Nanobody substitutions against a bacterial DUF2190 family protein

A proline sits in the middle of the site on this bacterial DUF2190 family protein, at the end of a strand of phenylalanine, leucine and tyrosine, with acidic residues and a small serine-rich loop nearby. The structures and outcomes described here were computed rather than measured, so they are plausible but unverified predictions.

Target sequence: MVLTENYDAEGKVGALILYKVAGGAHIYKGALVCLNGDGYAVGGSDTAGYKFIGVAYEEVDNSGGSDGEVSIRVLKTGSFLYPIESSQQSDLGASAYVKDDGEVALTTTNSILAGYICERPSASSVRVRIDNAVR

Starting nanobody sequence: QVQLVESGGGLVQPGGSLRLSCVDSRSIISRYPMNWYRQAPGKERELVAALFRGGSTYYADSVKGRFTISRDNAKNTVYLQMRDLKPEDTAVYYCNLFYPGSTEGLPWGQGTQVTVSS

Co-folded model of the target and the binder:
């Protein structure tokens, strides 16, 4: 249908999105968050089929629950500091990949993009801008 | 919220050893990467050593083979064992917890002074 008058579409701010959490998962504030193959949020890891969805706004513990029993708010935009085992100044602008729920790497087996390096505070840390990596 | 306290500094002769301690009042040290930094007068703060959650480590080239970072989770303490100390190791040493996903770093503590001189 083509619009012929103004339409007040129900919008939500896209910076913070709620996701159902996988059963058995414990997601910590600041974690890299992925969707598993069933579409539930889990702490990030270098796991085939995982899709990066952002950074945990809060801690949520579903370790004793079933799939979707609780939900977590996930940040979809911003730049965040993460440990990296080694970085150089020339890594600014490079892709950073999910190594685990609290660490990034320049290379990983499954290449789950977490974002791009926008700051290098030290050889063991980078700031990752996630805006172009979140699904 | 996390309070980290550095200790173990002092005056030592070249070739000597010291062990620095970093105590975590909240018992979360095992969950996060921990770093040691140092700052000499008139110089920028530099990363000396890092300990990652999986047990892997990073050392600055200037200290490799001489310094060892380790953790005792039962005591909520991270150590920096320094051996074969040199005058250029003279600095204030700071520990810091790295919060993955933070937008800002933690405030720096007072540190512990290490002075290497004859």
């Amino acid at each position: 249908m083509v619009l012929t008058e103004n339409y007040d579409a129900e919008g939500k701010v896209g910076a913070l999105i709620l996701y159902k959490v996988a059963g058995g998962a414990h997601i910590y504030k600041g974690a890299l968050v992925c969707l598993n193959g069933d579409g539930y949020a889990v702490g990030g890891s270098d796991t085939a089929g995982y899709k990066f969805i952002g950074v945990a706004y809060e801690e949520v513990d579903n370790s004793g629950g079933s799939d979707g029993e609780v939900s977590i708010r996930v940040l979809k935009t911003g730049s965040f500091l993460y440990p990296i085992e080694s970085s150089q100044q020339s890594d600014l602008g490079a892709s950073a990949y999910v190594k685990d729920d609290g660490e990034v790497a320049l290379t990983t087996t499954n290449s789950i993009l977490a974002g791009y390096i926008c700051e290098r505070p030290s050889a063991s840390s980078v700031r990752v801008r996630i805006d172009n990596a979140v699904r | 919220q996390v309070q980290l306290v550095e200790s173990g500094g002092g005056l030592v002769q070249p070739g000597g050893s010291l062990r620095l301690s970093c105590v975590d009042s909240r018992s979360i040290i095992s969950r996060y990467p921990m770093n040691w930094y140092r700052q000499a007068p008139g110089k920028e703060r530099e990363l000396v050593a890092a300990l990652f959650r999986g047990g892997s480590t990073y050392y600055a080239d200037s200290v490799k083979g001489r310094f060892t970072i380790s953790r005792d989770n039962a005591k909520n303490t991270v150590y920096l064992q320094m051996r074969d100390l040199k005058p250029e190791d003279t600095a204030v040493y700071y520990c810091n917890l790295f919060y993955p996903g933070s937008t800002e770093g933690l405030p720096w503590g007072q540190g512990t002074q290490v002075t290497v001189s004859s």

Residues are numbered sequentially along each chain, without an antibody numbering scheme. Every substitution was in the binder, and each variant was built on and compared with the working design, the best one up to that point.

The first variant combined Y58R in CDR2 with F98Y in CDR3. Y58 had rested on target A123, and F98 on target L81, Y82, P83 and S125. In silico, the pair sharply lowered affinity. No reliable pose emerged. Both substitutions added polarity at packing positions, but their effects could not be separated.

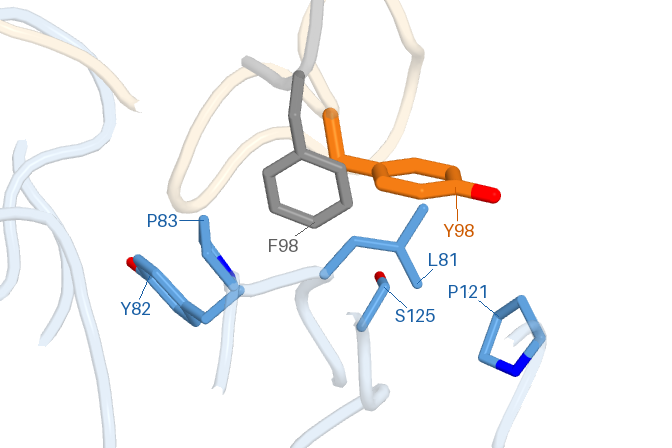
F98Y beside target L81, Y82, P83 and S125, with the old side chain in gray, the new one in orange and target residues in blue. Throughout, dashed lines are the polar contacts of just the one model drawn; a bond that most other predictions lack is treated as absent in the text.

Next, R53K in CDR2 came with T103E in CDR3. R53 had formed a salt bridge with target D100 and D101, while T103 lay against target F80 and hydrogen-bonded to R127 through its backbone. In a word, the prediction was worse. The model could not place this binder with confidence. Lysine kept the positive charge, whereas glutamate may have been a poor neighbor for the F80 ring.

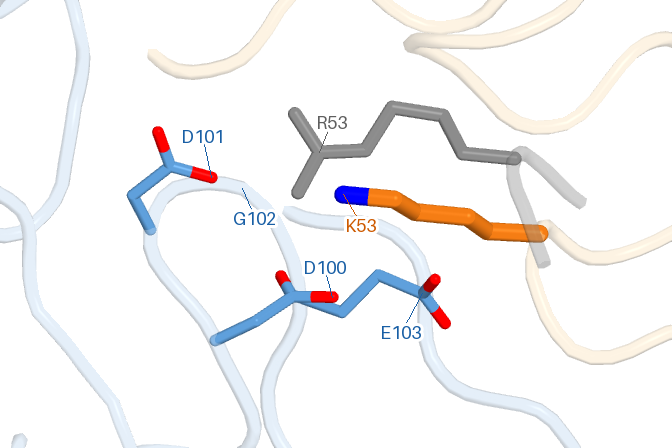
R53K near target D100 and D101.

S56Y replaced a CDR2 serine that hydrogen-bonded to target E85. The modelled complex seemed more loosely bound, and its pose was uncertain. Tyrosine also has a hydroxyl, but probably held it too far out to reproduce the bond.

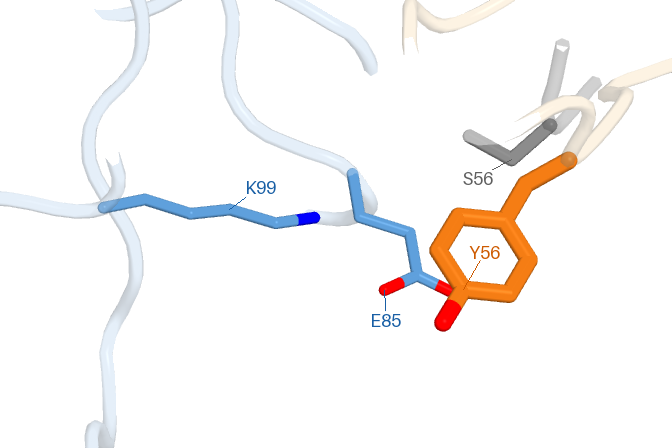
S56Y with target E85 and K99.

S56G altered the same partner of target E85 and was paired with Y99F, at a CDR3 residue that only grazed target L81. Predicted binding suffered, with no dependable pose. Glycine has no hydroxyl to offer E85, although Y99F may also have contributed.

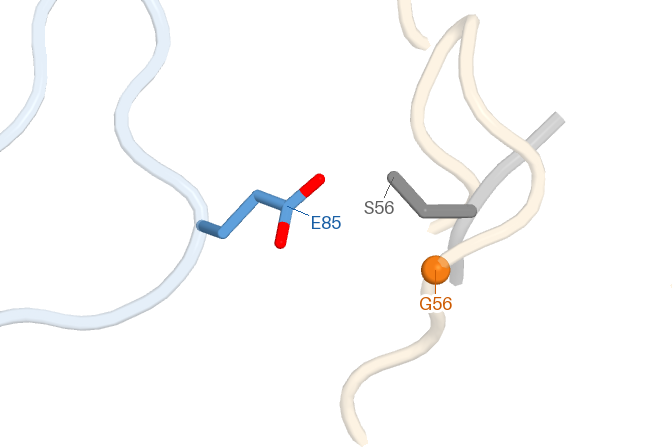
S56G next to target E85.

Y58S exchanged the ring lying on target A123 for a small polar side chain. It probably impaired binding. The model settled on no clear arrangement, perhaps because serine offered too little nonpolar surface to cover the alanine.

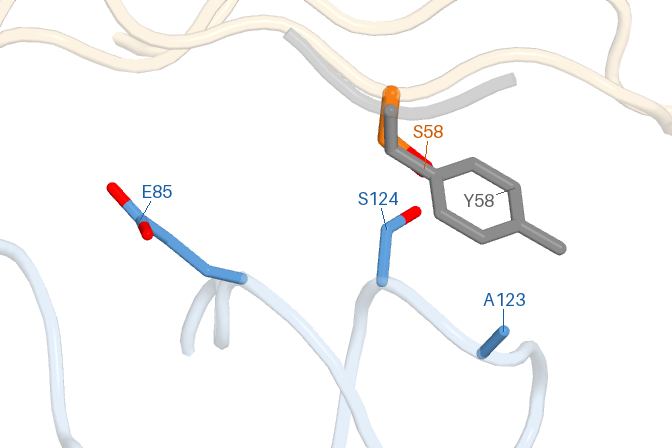
Y58S near target E85, A123 and S124.

Y58L put an aliphatic side chain in place of that ring on target A123. The predicted association was favored over the starting design, and this variant became the working design. Leucine packed against target S124 as well as A123, suggesting that it fitted the small loop more closely than a flat ring did.

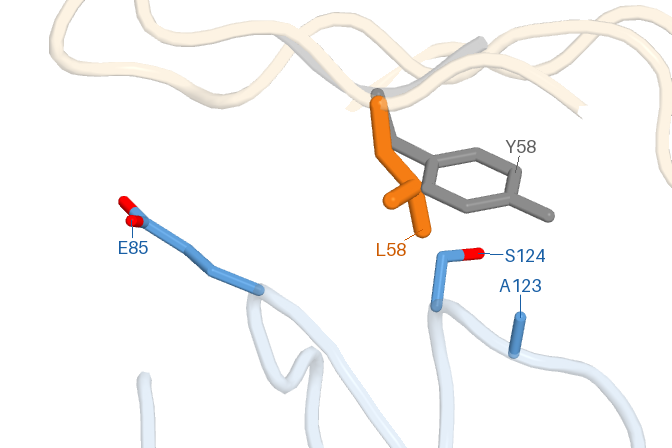
Y58L near target E85, A123 and S124.

L58Y then restored tyrosine at the contact with target A123 and S124, while F98W enlarged the ring on target L81, Y82, P83 and S125. In silico, affinity dropped steeply, and no trustworthy pose remained. The starting design had docked with Y58, so the bulky tryptophan was the likelier cause.

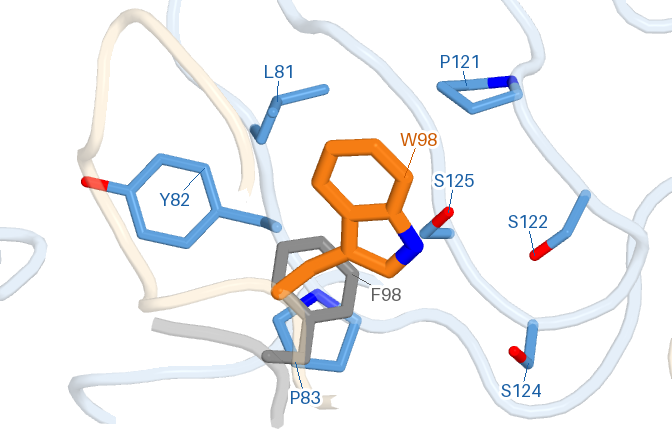
F98W among target L81, Y82, P83 and S125.

P33F changed a CDR1 proline that touched target P83. The computed verdict was better, and F33 was carried forward. Phenylalanine kept the P83 contact and reached target S124 too, probably filling space that proline had left open.

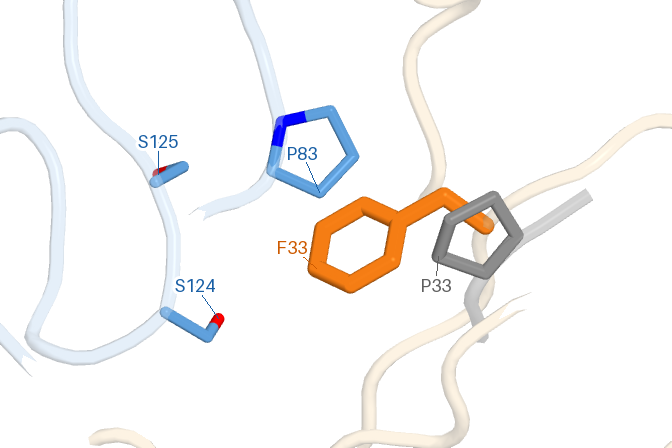
P33F with target P83, S124 and S125.

L58N was tried with T103D. L58 had packed on target A123 and S124, and T103 on target F80, with a backbone hydrogen bond to R127. The modelled complex seemed less tightly bound. N58 hydrogen-bonded to target S124 and the backbone of E85, and D103 kept the R127 bond, but both positions lost their packing. Binder N35 and F52 also lost contact with target S124, and binder S56 its bond to E85. The new hydrogen bonds apparently did not repay these losses.

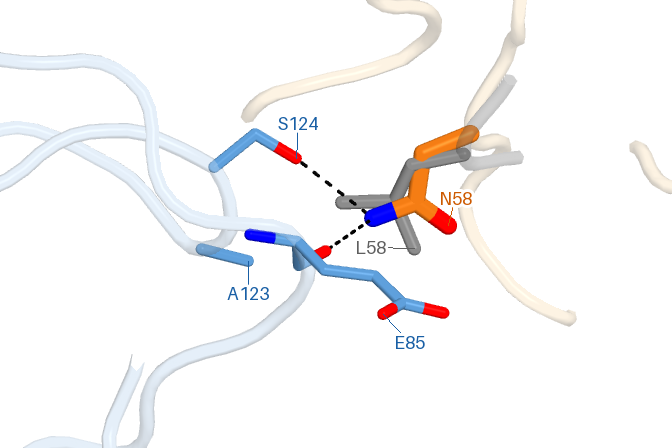
L58N beside target E85, A123 and S124.

F33M replaced the ring on target P83 and S124, and G105P replaced a CDR3 glycine that brushed target L81. Predicted binding improved, and both were kept. M33 touched the same residues and P105 still only skimmed L81, so the contacts did not explain the gain. A more adaptable methionine or a loop stiffened by proline could have been responsible.

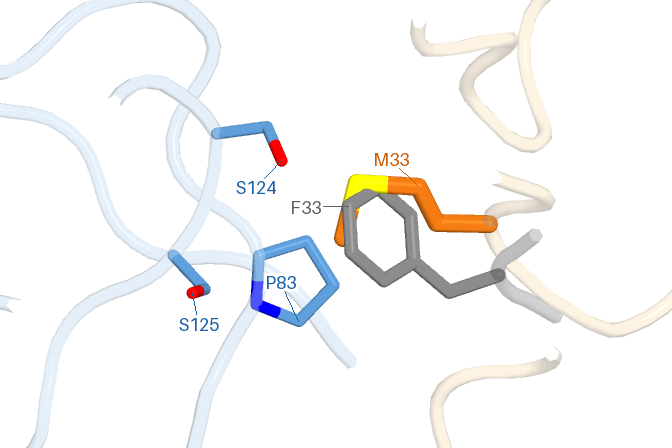
F33M against target P83, S124 and S125.

L58I, at the contact with target A123 and S124, came with P105T, at the fringe of target L81. Together they probably weakened binding. The contacts stayed the same and gave no explanation. Isoleucine branches closer to the backbone and may have fitted less well, or the loop may have loosened without proline.

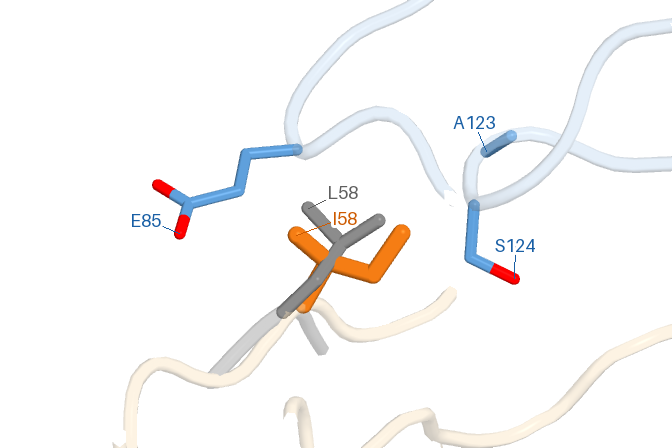
L58I near target E85, A123 and S124.

S56T added a methyl group to the partner of target E85, and F98L removed the ring from target L81, Y82, P83 and S125. The model favored this association over the working design, and both substitutions were carried forward. T56 retained the hydrogen bond and now also packed on E85. L98 gave up S125 but held the other contacts. Threonine's added packing or leucine's more compact shape may have helped, though neither was tested alone.

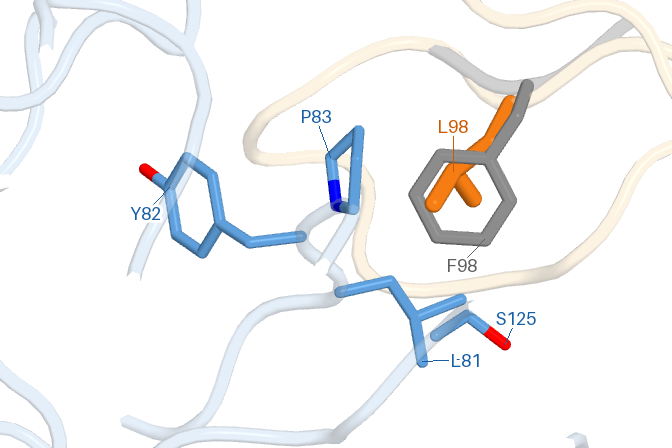
F98L beside target L81, Y82, P83 and S125.

M33Q and L98T changed two residues lying on target P83; M33 also touched target S124, and L98 target L81 and Y82. In silico, the pair greatly reduced affinity. No convincing pose was found, plausibly because polar groups had replaced the hydrophobic cover over the proline.

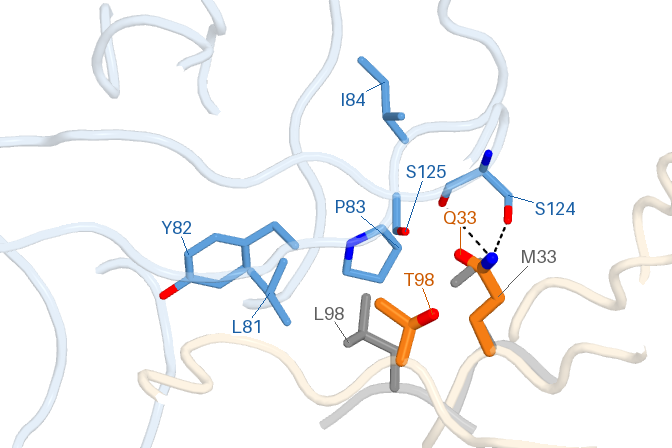
L98T and M33Q around target L81, Y82, P83 and S124.

L58I, at target A123 and S124, was next combined with G101I, in a CDR3 glycine whose backbone hydrogen-bonded to that of target L81. The prediction was much worse, with no reliable placement. I58 had docked in an earlier variant, which pointed toward G101I. A branched side chain may have kept the two backbones apart.

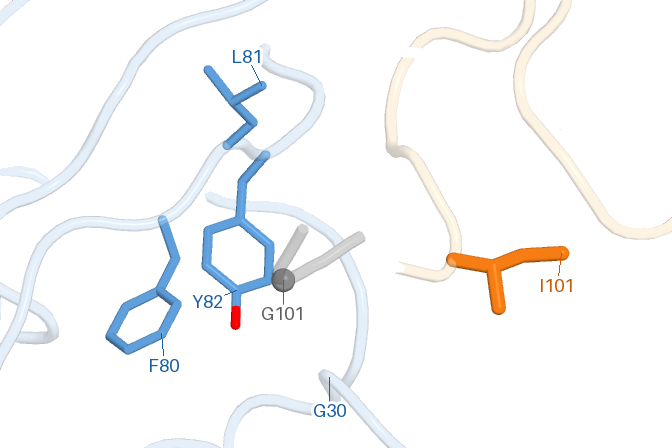
G101I laid onto the earlier design's pose, near target G30, F80, L81 and Y82.

R53K alone tested the arginine bridging target D100 and D101. The modelled complex seemed about as tightly bound, and the working design kept R53. Lysine made no persistent contact with the target, so the salt bridge appeared to contribute little. This cast suspicion on T103E in the earlier pairing, although the rest of the binder had changed since then.

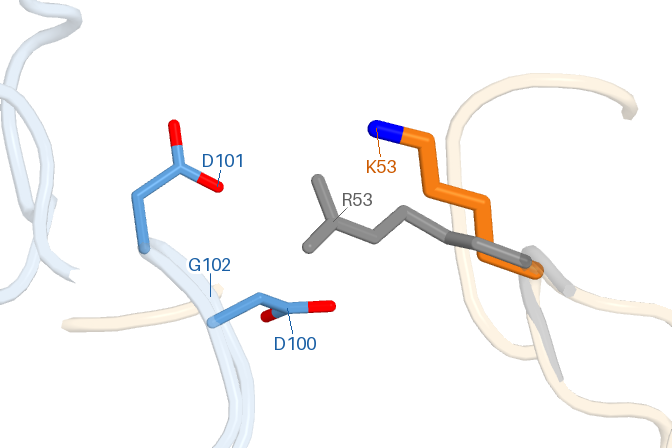
R53K near target D100, D101 and G102.

L98V shortened the side chain on target L81, Y82 and P83, and came with G101I at the backbone pairing with target L81. Predicted binding suffered badly, and the pose was again unresolved. Valine may have been too short, but both variants carrying I101 fared this way, consistent with a lack of room at that position.

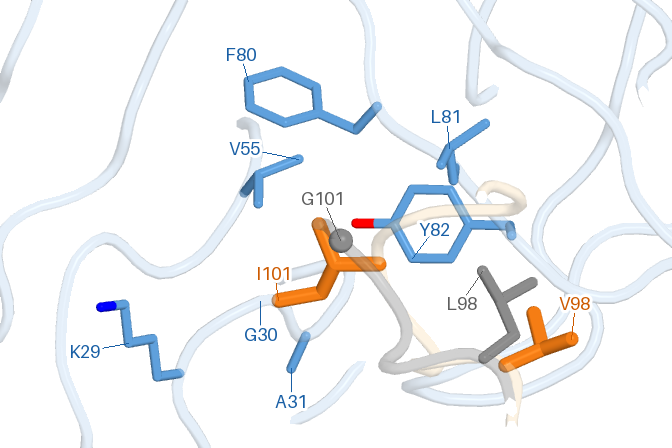
G101I and L98V laid onto the earlier design's pose, near target G30, F80, L81 and Y82.

The best design overall carried P33M, S56T, Y58L, F98L and G105P. It was predicted to bind far better than the start, with a confidently modelled interface.

Final sequence: QVQLVESGGGLVQPGGSLRLSCVDSRSIISRYMMNWYRQAPGKERELVAALFRGGTTLYADSVKGRFTISRDNAKNTVYLQMRDLKPEDTAVYYCNLLYPGSTEPLPWGQGTQVTVSS

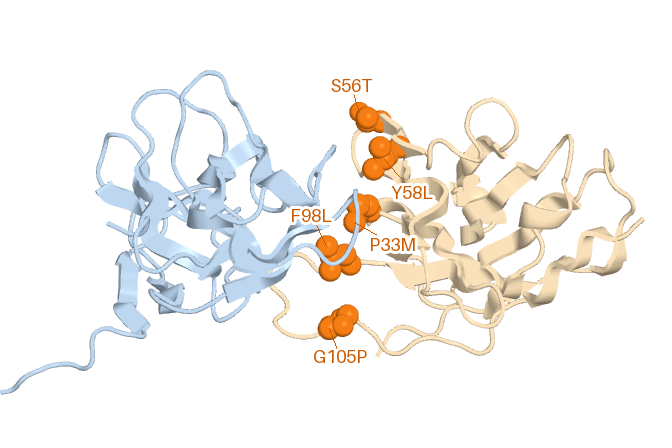
The whole final complex, with the target in pale blue, the binder in pale orange and the side chains that differ from the start as orange spheres.

The predictions favored hydrophobic cover over target L81, Y82 and P83, supplied by binder M33 and L98 together with the unvaried F52 and P100. They favored leucine at binder position 58, against target A123 and S124, and a small hydroxyl side chain at 56, facing target E85. In CDR3, the best design kept G101 and S102 paired with the backbone of target L81, P105 resting on that leucine, and T103 against target F80 and R127. Binder N35, Y37 and L47 held the target's S122 to S124 loop but were never varied, and the salt bridge from binder R53 seemed dispensable.

The model disfavored tyrosine at binder position 56 and serine at 58 as single substitutions. On the weaker evidence of paired substitutions, it also argued against polar or oversized side chains at 98, glutamine at 33, other polar replacements at 58, acids at 103 and a bulky replacement for G101.